# Shaping a nanobody against bacterial malate dehydrogenase

An arginine on a loop of bacterial malate dehydrogenase is the landmark of this site, met by acidic and aromatic side chains from the starting nanobody's CDR1 and CDR3 loops. All structures here are computer models, and every effect on binding is predicted from them, not measured.

Target sequence: MTLKPPVRIAVTGAAGQIAYATLFRIAGGIMLGRDQPVILQLLDLPQAQQALRGVIMEMQDCAFPLLADIFATDDPEVAFKDADIALLIGARPRTQGMERADLLHANAEIFKIQGAALNKVANRNVKVLVVGNPANTNAYIAMKSAPDIPPENFTALMRLDHHRAVS

Starting nanobody: QVQLVESGGGLVQAGGSLRLSCAASGFTFRIDAMYWYRQAPGKEREWVAAIMVVGGRPRYADSVKGRFTISRDNAKNTVYLQMNSLKPEDTAVYYCNVEAISSSGIYADYWGQGTQVTVSA

The predicted pose of the binder on its target:
Amino acid sequence: MTLKPPVRIAVTGAAGQIAYATLFRIAGGIMLGRDQPVILQLLDLPQAQQALRGVIMEMQDCAFPLLADIFATDDPEVAFKDADIALLIGARPRTQGMERADLLHANAEIFKIQGAALNKVANRNVKVLVVGNPANTNAYIAMKSAPDIPPENFTALMRLDHHRAVS
Amino acid sequence: QVQLVESGGGLVQAGGSLRLSCAASGFTFRIDAMYWYRQAPGKEREWVAAIMVVGGRPRYADSVKGRFTISRDNAKNTVYLQMNSLKPEDTAVYYCNVEAISSSGIYADYWGQGTQVTVSA
């Protein structure tokens, strides 16, 4: 089987449980296929970097043939640099005491920041997959914050475990 | 380094009052919301009150509405819980929770160590 050139996949909220399962599926070829090597570019908070180093070591011990490289950072401009795919996991969760408007405002800020960083440093044709709920609204906000990326490249994912790979 | 320091807990008779404080320091990014939670022995942690940093109206769990008041001093990055008309069922460890959005656009939340409130019959 002839392997394709590696693609760069940025993953936000990378220290979280949803991201953890997703990283192993990507490295195993379930998301993009058995002939598609990947470079994983993991973004999370500065205080999460030690946990991410542990995840990286665990994945390196698995010796995934499709995992061409993996690194962690707390800088979105490093994480999104030249990304071909951006998987935006995590949003402001609904907590007791929040009205709908409060939740929408907090998520708008999150996805404006991430969309602007994507617009600045990602591949111009990056595919952006938004998992954090409300996923449709959050994908719209990220899209509006990234005017140089084609709008059709933004997708809301309701259930990450049922996502089919795009090649 | 982010720190949350709760204070003001103690022992009080039913019908009494206490004022809890939670001082937040070490934040380099915007605090979005501040909360009080409580956990009684053998029970799950439950939400008590919330205050949004920008324009937010205070919110309360039904069990404390009318008796507790949450407030914030933005200059001191401190949230308060004024607890009046205390009942034995208010006995719990009270926790401060602060939510923030990082400069990277990542949601984060932080918890204090808790302060014990004991209301005797």

That arginine is Arg92. Numbering runs sequentially along each chain, without an antibody scheme. Each step alters the parent, meaning the best design so far.

## 1. What does V54P do in CDR2?

The binder's Val54 has no consistent contact with the target. Proline is predicted to strengthen binding greatly, and it is kept. Pro54 rests against target His105, while binder Tyr35 trades its hydrogen bond to target Arg92 for one to the Gln96 backbone. The proline ring may both add contact and stiffen CDR2.

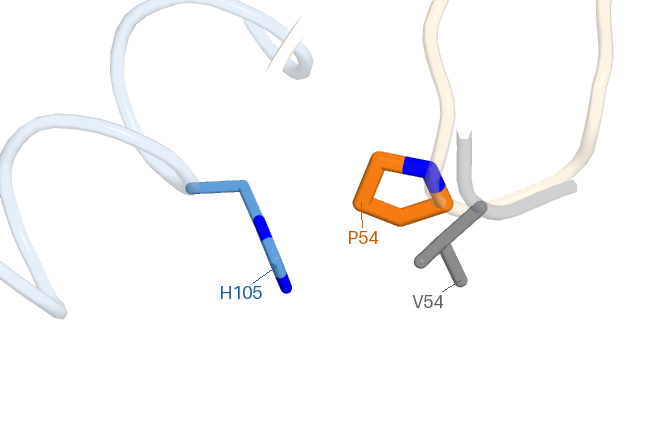
V54P beside target His105, with the old side chain gray, the new one orange and target residues blue. These views use one predicted model apiece and draw its polar contacts as dashes; a bond that most other predictions lack is treated as absent in the text.

## 2. How does I106R fare in CDR3?

Binder Ile106 lies against target Leu43, Asp44 and Leu45. Arginine comes out far behind in the prediction and is dropped. It forms a salt bridge with Asp44 and still touches Leu45, but loses Leu43. The charge pair probably cannot replace a hydrophobic fit against both leucines.

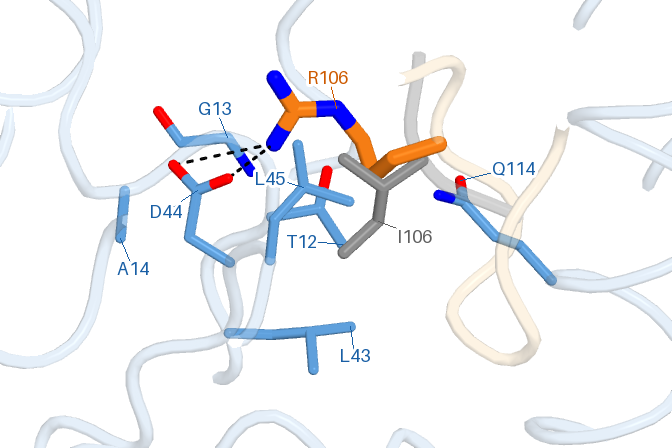
I106R among target residues including Leu43, Asp44 and Leu45.

## 3. What follows from E99Q?

The binder's Glu99 leans on target Arg92. The change is predicted to strengthen binding and enters the parent. Gln99 hydrogen-bonds to target Arg92 and Thr95. An amide can both donate and accept hydrogen bonds, which may suit this pair better than a carboxylate does.

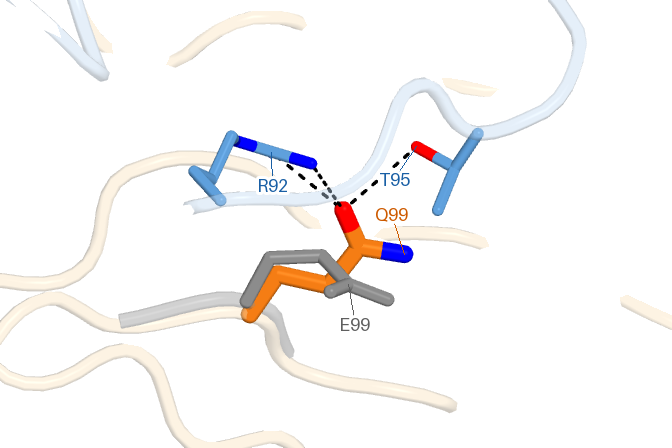
E99Q with target Arg92 and Thr95.

## 4. How does G105A compare?

Binder Gly105 hydrogen-bonds through its backbone to target Gln114. Predicted binding is about the same with alanine, so glycine stays. The bond survives and Ala105 adds contact with Ile110 and Ile113 on a target helix, without evident benefit.

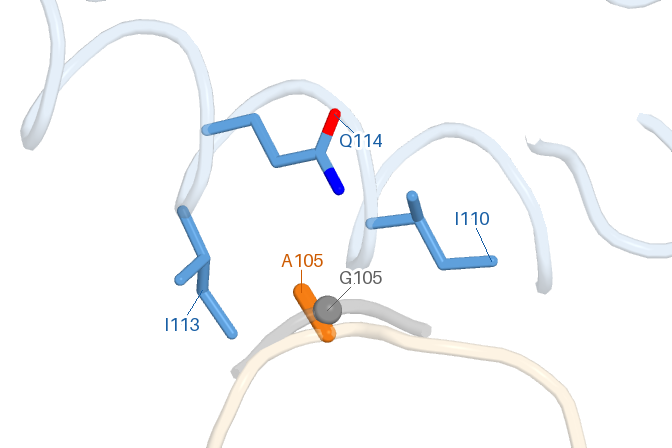
G105A with target Ile110, Ile113 and Gln114.

## 5. What happens with S103R?

The binder's Ser103 only grazes target Ile113. Arginine comes out level in the prediction and is not adopted. It too hardly reaches Ile113, suggesting that this side chain lies at the margin of the interface.

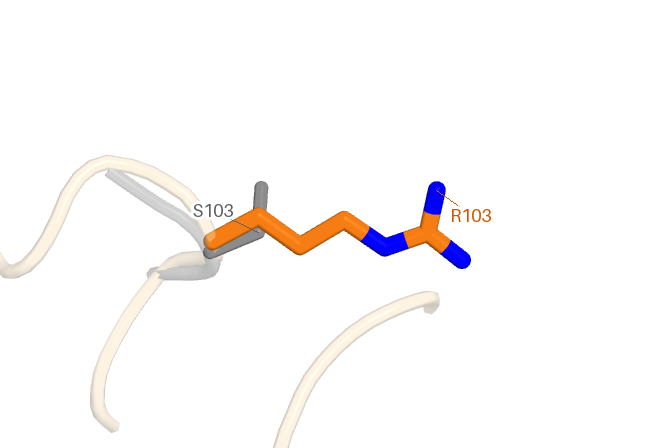
S103R, with no target residue near enough to be drawn.

## 6. What does R59H/S104M bring?

Binder Arg59 forms salt bridges with target Glu99 and Asp102 and hydrogen-bonds to the Gly97 backbone. Binder Ser104 bonds to the backbone of target Asp74 and touches Pro76. Together the changes are predicted to weaken binding sharply, and the parent stands.

His59 loses both salt bridges and Met104 loses the Asp74 bond, while their other contacts persist. This step cannot apportion the cost between them.

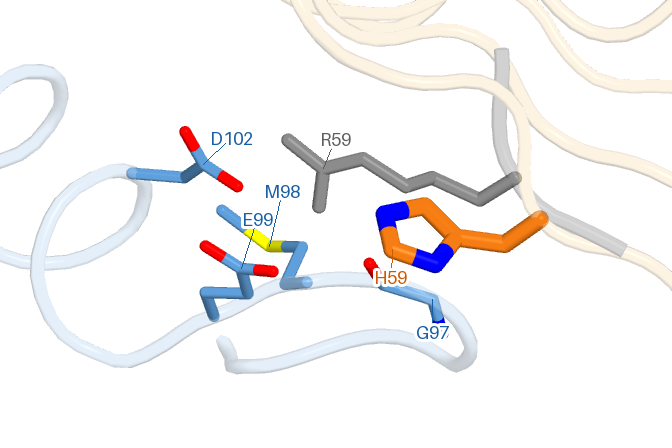
R59H with target Gly97, Met98, Glu99 and Asp102.

## 7. Where does S102E/Y107R lead?

Binder Ser102 brushes target Leu45 and Ile113, and binder Tyr107 lies against target Arg92 and Pro93. The prediction puts this pair far behind, so it is discarded.

Glu102 meets Leu45 and Arg107 retains the tyrosine's partners, but binder Gln99 loses target Thr95. A positive charge beside Arg92 or an acid against a leucine could be responsible; neither is tested alone.

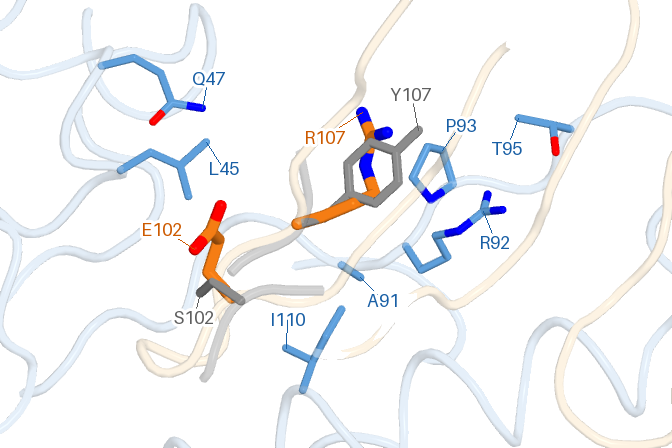
S102E/Y107R amid target residues including Leu45, Arg92 and Pro93.

## 8. What is the effect of M52S?

The binder's Met52 nestles against target Met98 and Asp102. Much weaker binding is predicted with serine, and methionine remains. Ser52 scarcely reaches Asp102, and binder Tyr35 and Arg59 lose their bonds to the target backbone at Gln96 and Gly97. Methionine's bulk probably helps seat this whole target loop.

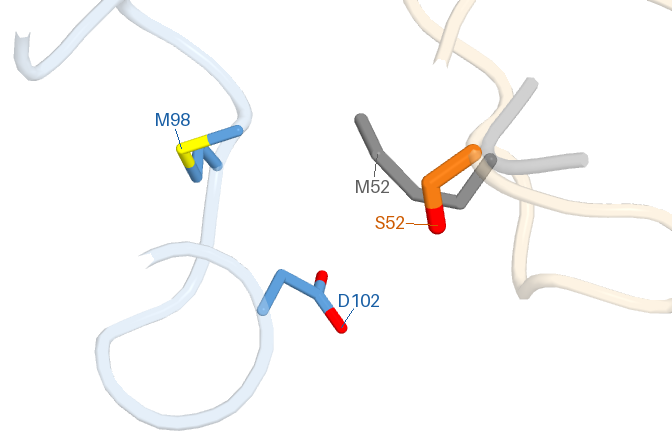
M52S with target Met98 and Asp102.

## 9. How does R59Q play out?

Binder Arg59 holds target Gly97 and pairs with the charges of Glu99 and Asp102. Glutamine leaves predicted binding essentially unchanged, and the parent is retained.

Gln59 only rests against Gly97, so the salt bridges appear dispensable. The setback in step 6 therefore more likely reflects Met104, histidine itself or their combination.

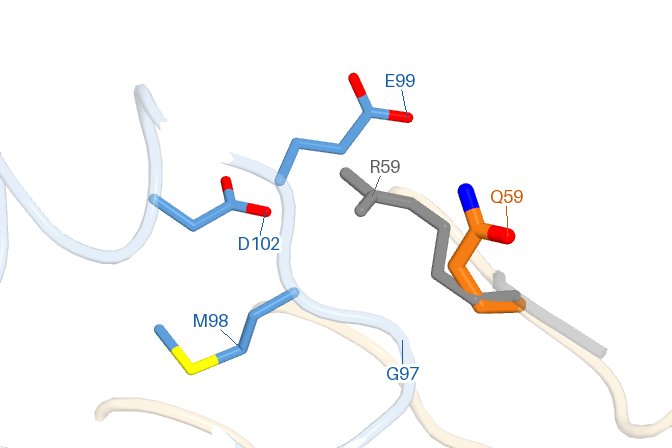
R59Q near target Gly97, Met98, Glu99 and Asp102.

## 10. What comes of Y110I?

Binder Tyr110 hydrogen-bonds to target Gln47. The variant roughly ties with the parent in the prediction and is set aside. Ile110 finds no lasting partner, which suggests that the Gln47 bond contributes little.

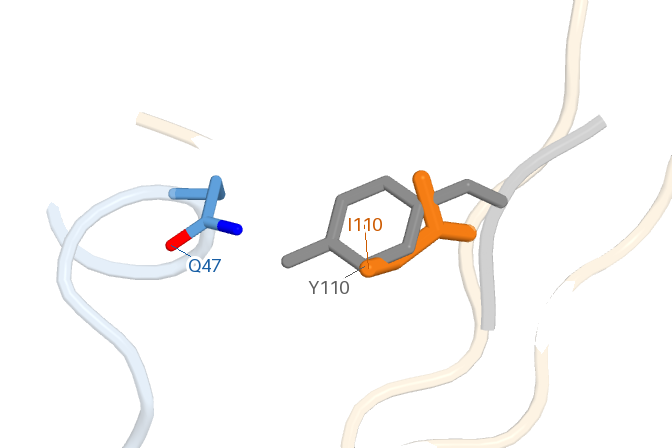
Y110I beside target Gln47.

## 11. How does R59K/A108V fare?

Binder Arg59 engages target Gly97, Glu99 and Asp102, while binder Ala108 touches target Leu45. The prediction hardly moves, and neither change is kept. Lys59 preserves the Glu99 salt bridge but loses Asp102 and the Gly97 hydrogen bond. Val108 still touches Leu45, its extra bulk finding no new partner.

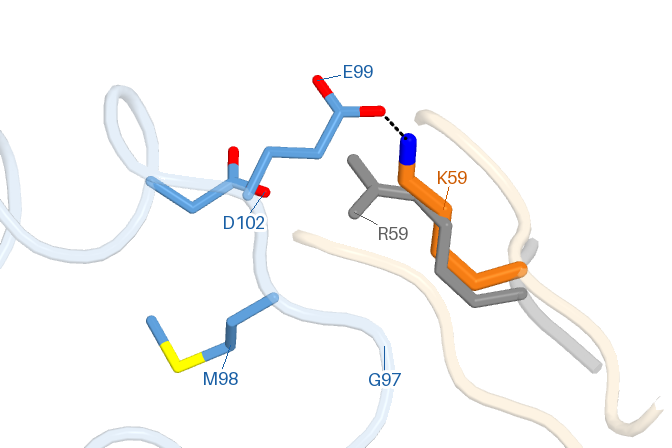
R59K with target Gly97, Met98, Glu99 and Asp102.

## 12. What does R59K do alone?

Here only binder Arg59, the partner of target Gly97, Glu99 and Asp102, is replaced. Predicted binding stays about level, so arginine remains. Lysine makes the same contacts as in step 11, implying that A108V was close to neutral there too.

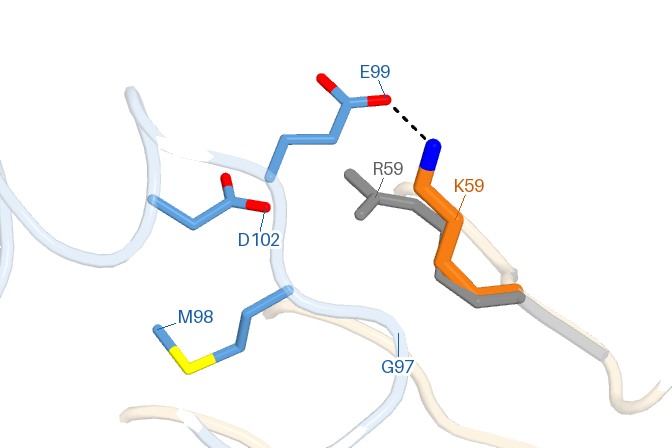
R59K near target Gly97, Glu99 and Asp102.

## 13. What happens with A33N in CDR1?

Binder Ala33 makes only glancing contact with target Arg92. Asparagine is predicted to weaken binding greatly and is rejected. It merely skims Arg92 and Met98, while binder Tyr35 loses target Gln96 and binder Gln99 sits less snugly on target Thr95. The larger, polar side chain may be disturbing its neighbours.

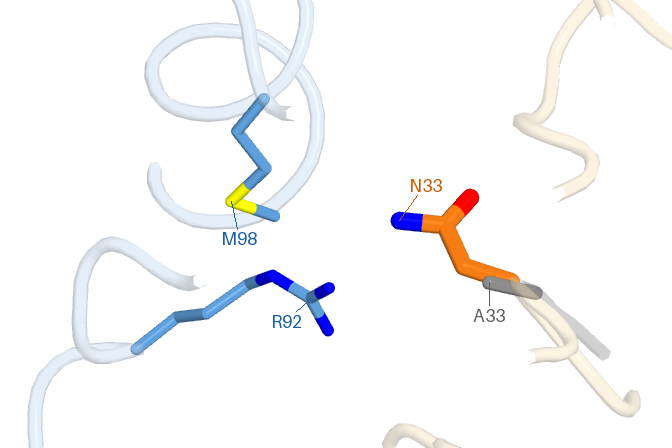
A33N with target Arg92 and Met98.

## 14. How does F29G/G55N compare?

Neither Phe29 nor Gly55 of the binder touches the target consistently. The pair comes out ahead in the prediction, and both changes are carried forward.

Asn55 hydrogen-bonds to target Asp102, and binder Pro54 regains a contact with target His105 that had lapsed. Gly29 has no steady partner. The new bond is a plausible cause, but an effect of Gly29 on the shape of CDR1 cannot be excluded.

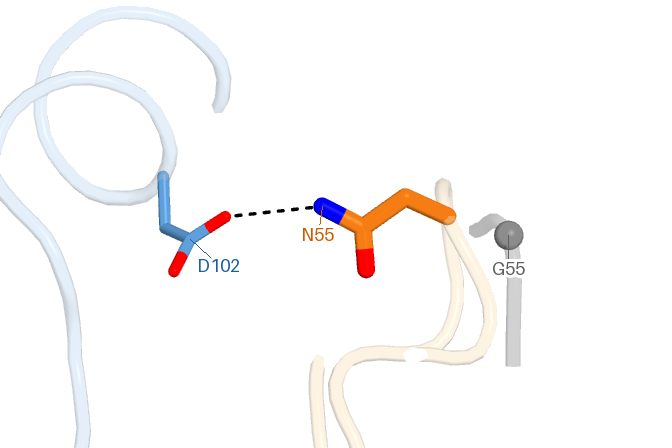
G55N beside target Asp102.

## 15. What follows from D32P/Q99F?

Binder Asp32 forms a salt bridge with target Arg92, and binder Gln99 hydrogen-bonds to Arg92 and Thr95. Predicted binding falls steeply, leaving the parent in place.

Pro32 has no stable contact, and Phe99 lies against target Arg92 and Ala106 without hydrogen bonds. Binder Tyr107 gains contacts, but Tyr35 loses target Gln96. Stripping polar partners from Arg92 probably outweighs the added packing, though the changes are not separated.

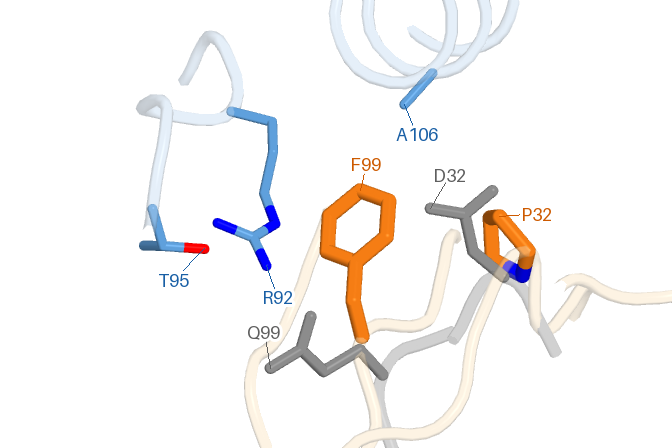
D32P/Q99F with target Arg92, Thr95 and Ala106.

## 16. What does I101R do?

Binder Ile101 sits on the target helix at Ala106, Glu109 and Ile110. With arginine the design lands far behind in the prediction, so isoleucine stays. Arg101 loses Ala106 and touches Glu109 without forming a salt bridge, while binder Arg30 loses its own bridge to Glu109. This patch seems to prefer a compact hydrophobic group.

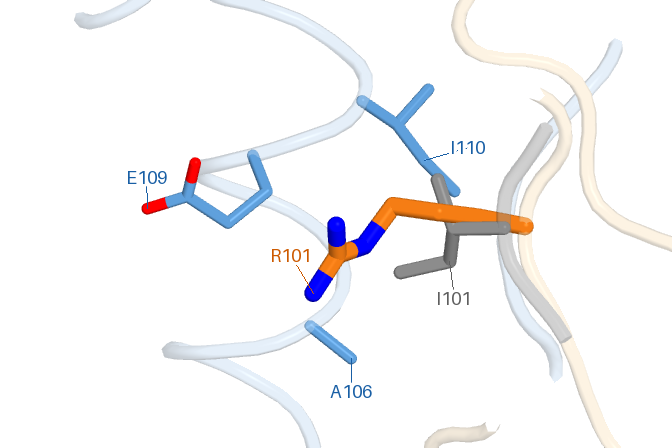
I101R with target Ala106, Glu109 and Ile110.

## Which design emerges?

The best design carries F29G/V54P/G55N/E99Q and comes out far ahead of the starting nanobody in the prediction, with a confidently modelled interface.

Final sequence: QVQLVESGGGLVQAGGSLRLSCAASGFTGRIDAMYWYRQAPGKEREWVAAIMVPNGRPRYADSVKGRFTISRDNAKNTVYLQMNSLKPEDTAVYYCNVQAISSSGIYADYWGQGTQVTVSA

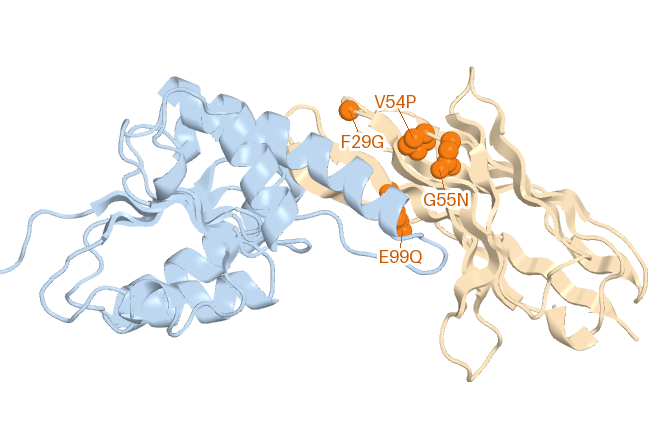
The final complex, with the target pale blue, the binder pale orange and side chains that differ from the start as orange spheres.

## What does this target want from a binder?

Around target Arg92 and its loop, the predictions favor polar partners flanked by aromatic rings: the binder's Asp32, neutral Gln99, Tyr35 and Tyr107, with a small residue at 33. They also favor hydrophobic side chains at binder positions 52, 101 and 106, covering target Met98, Ala106 with Ile110, and Leu43 with Leu45, respectively. In CDR2, proline at 54 is preferred, as is Asn55, tested only alongside Gly29.

Binder positions 103, 105, 108 and 110 tolerate the replacements tried, and 59 accepts glutamine or lysine. The predictions argue against putting arginine in place of either isoleucine, even near a target acid, and against shrinking Met52, crowding position 33 or depriving target Arg92 of its polar partners.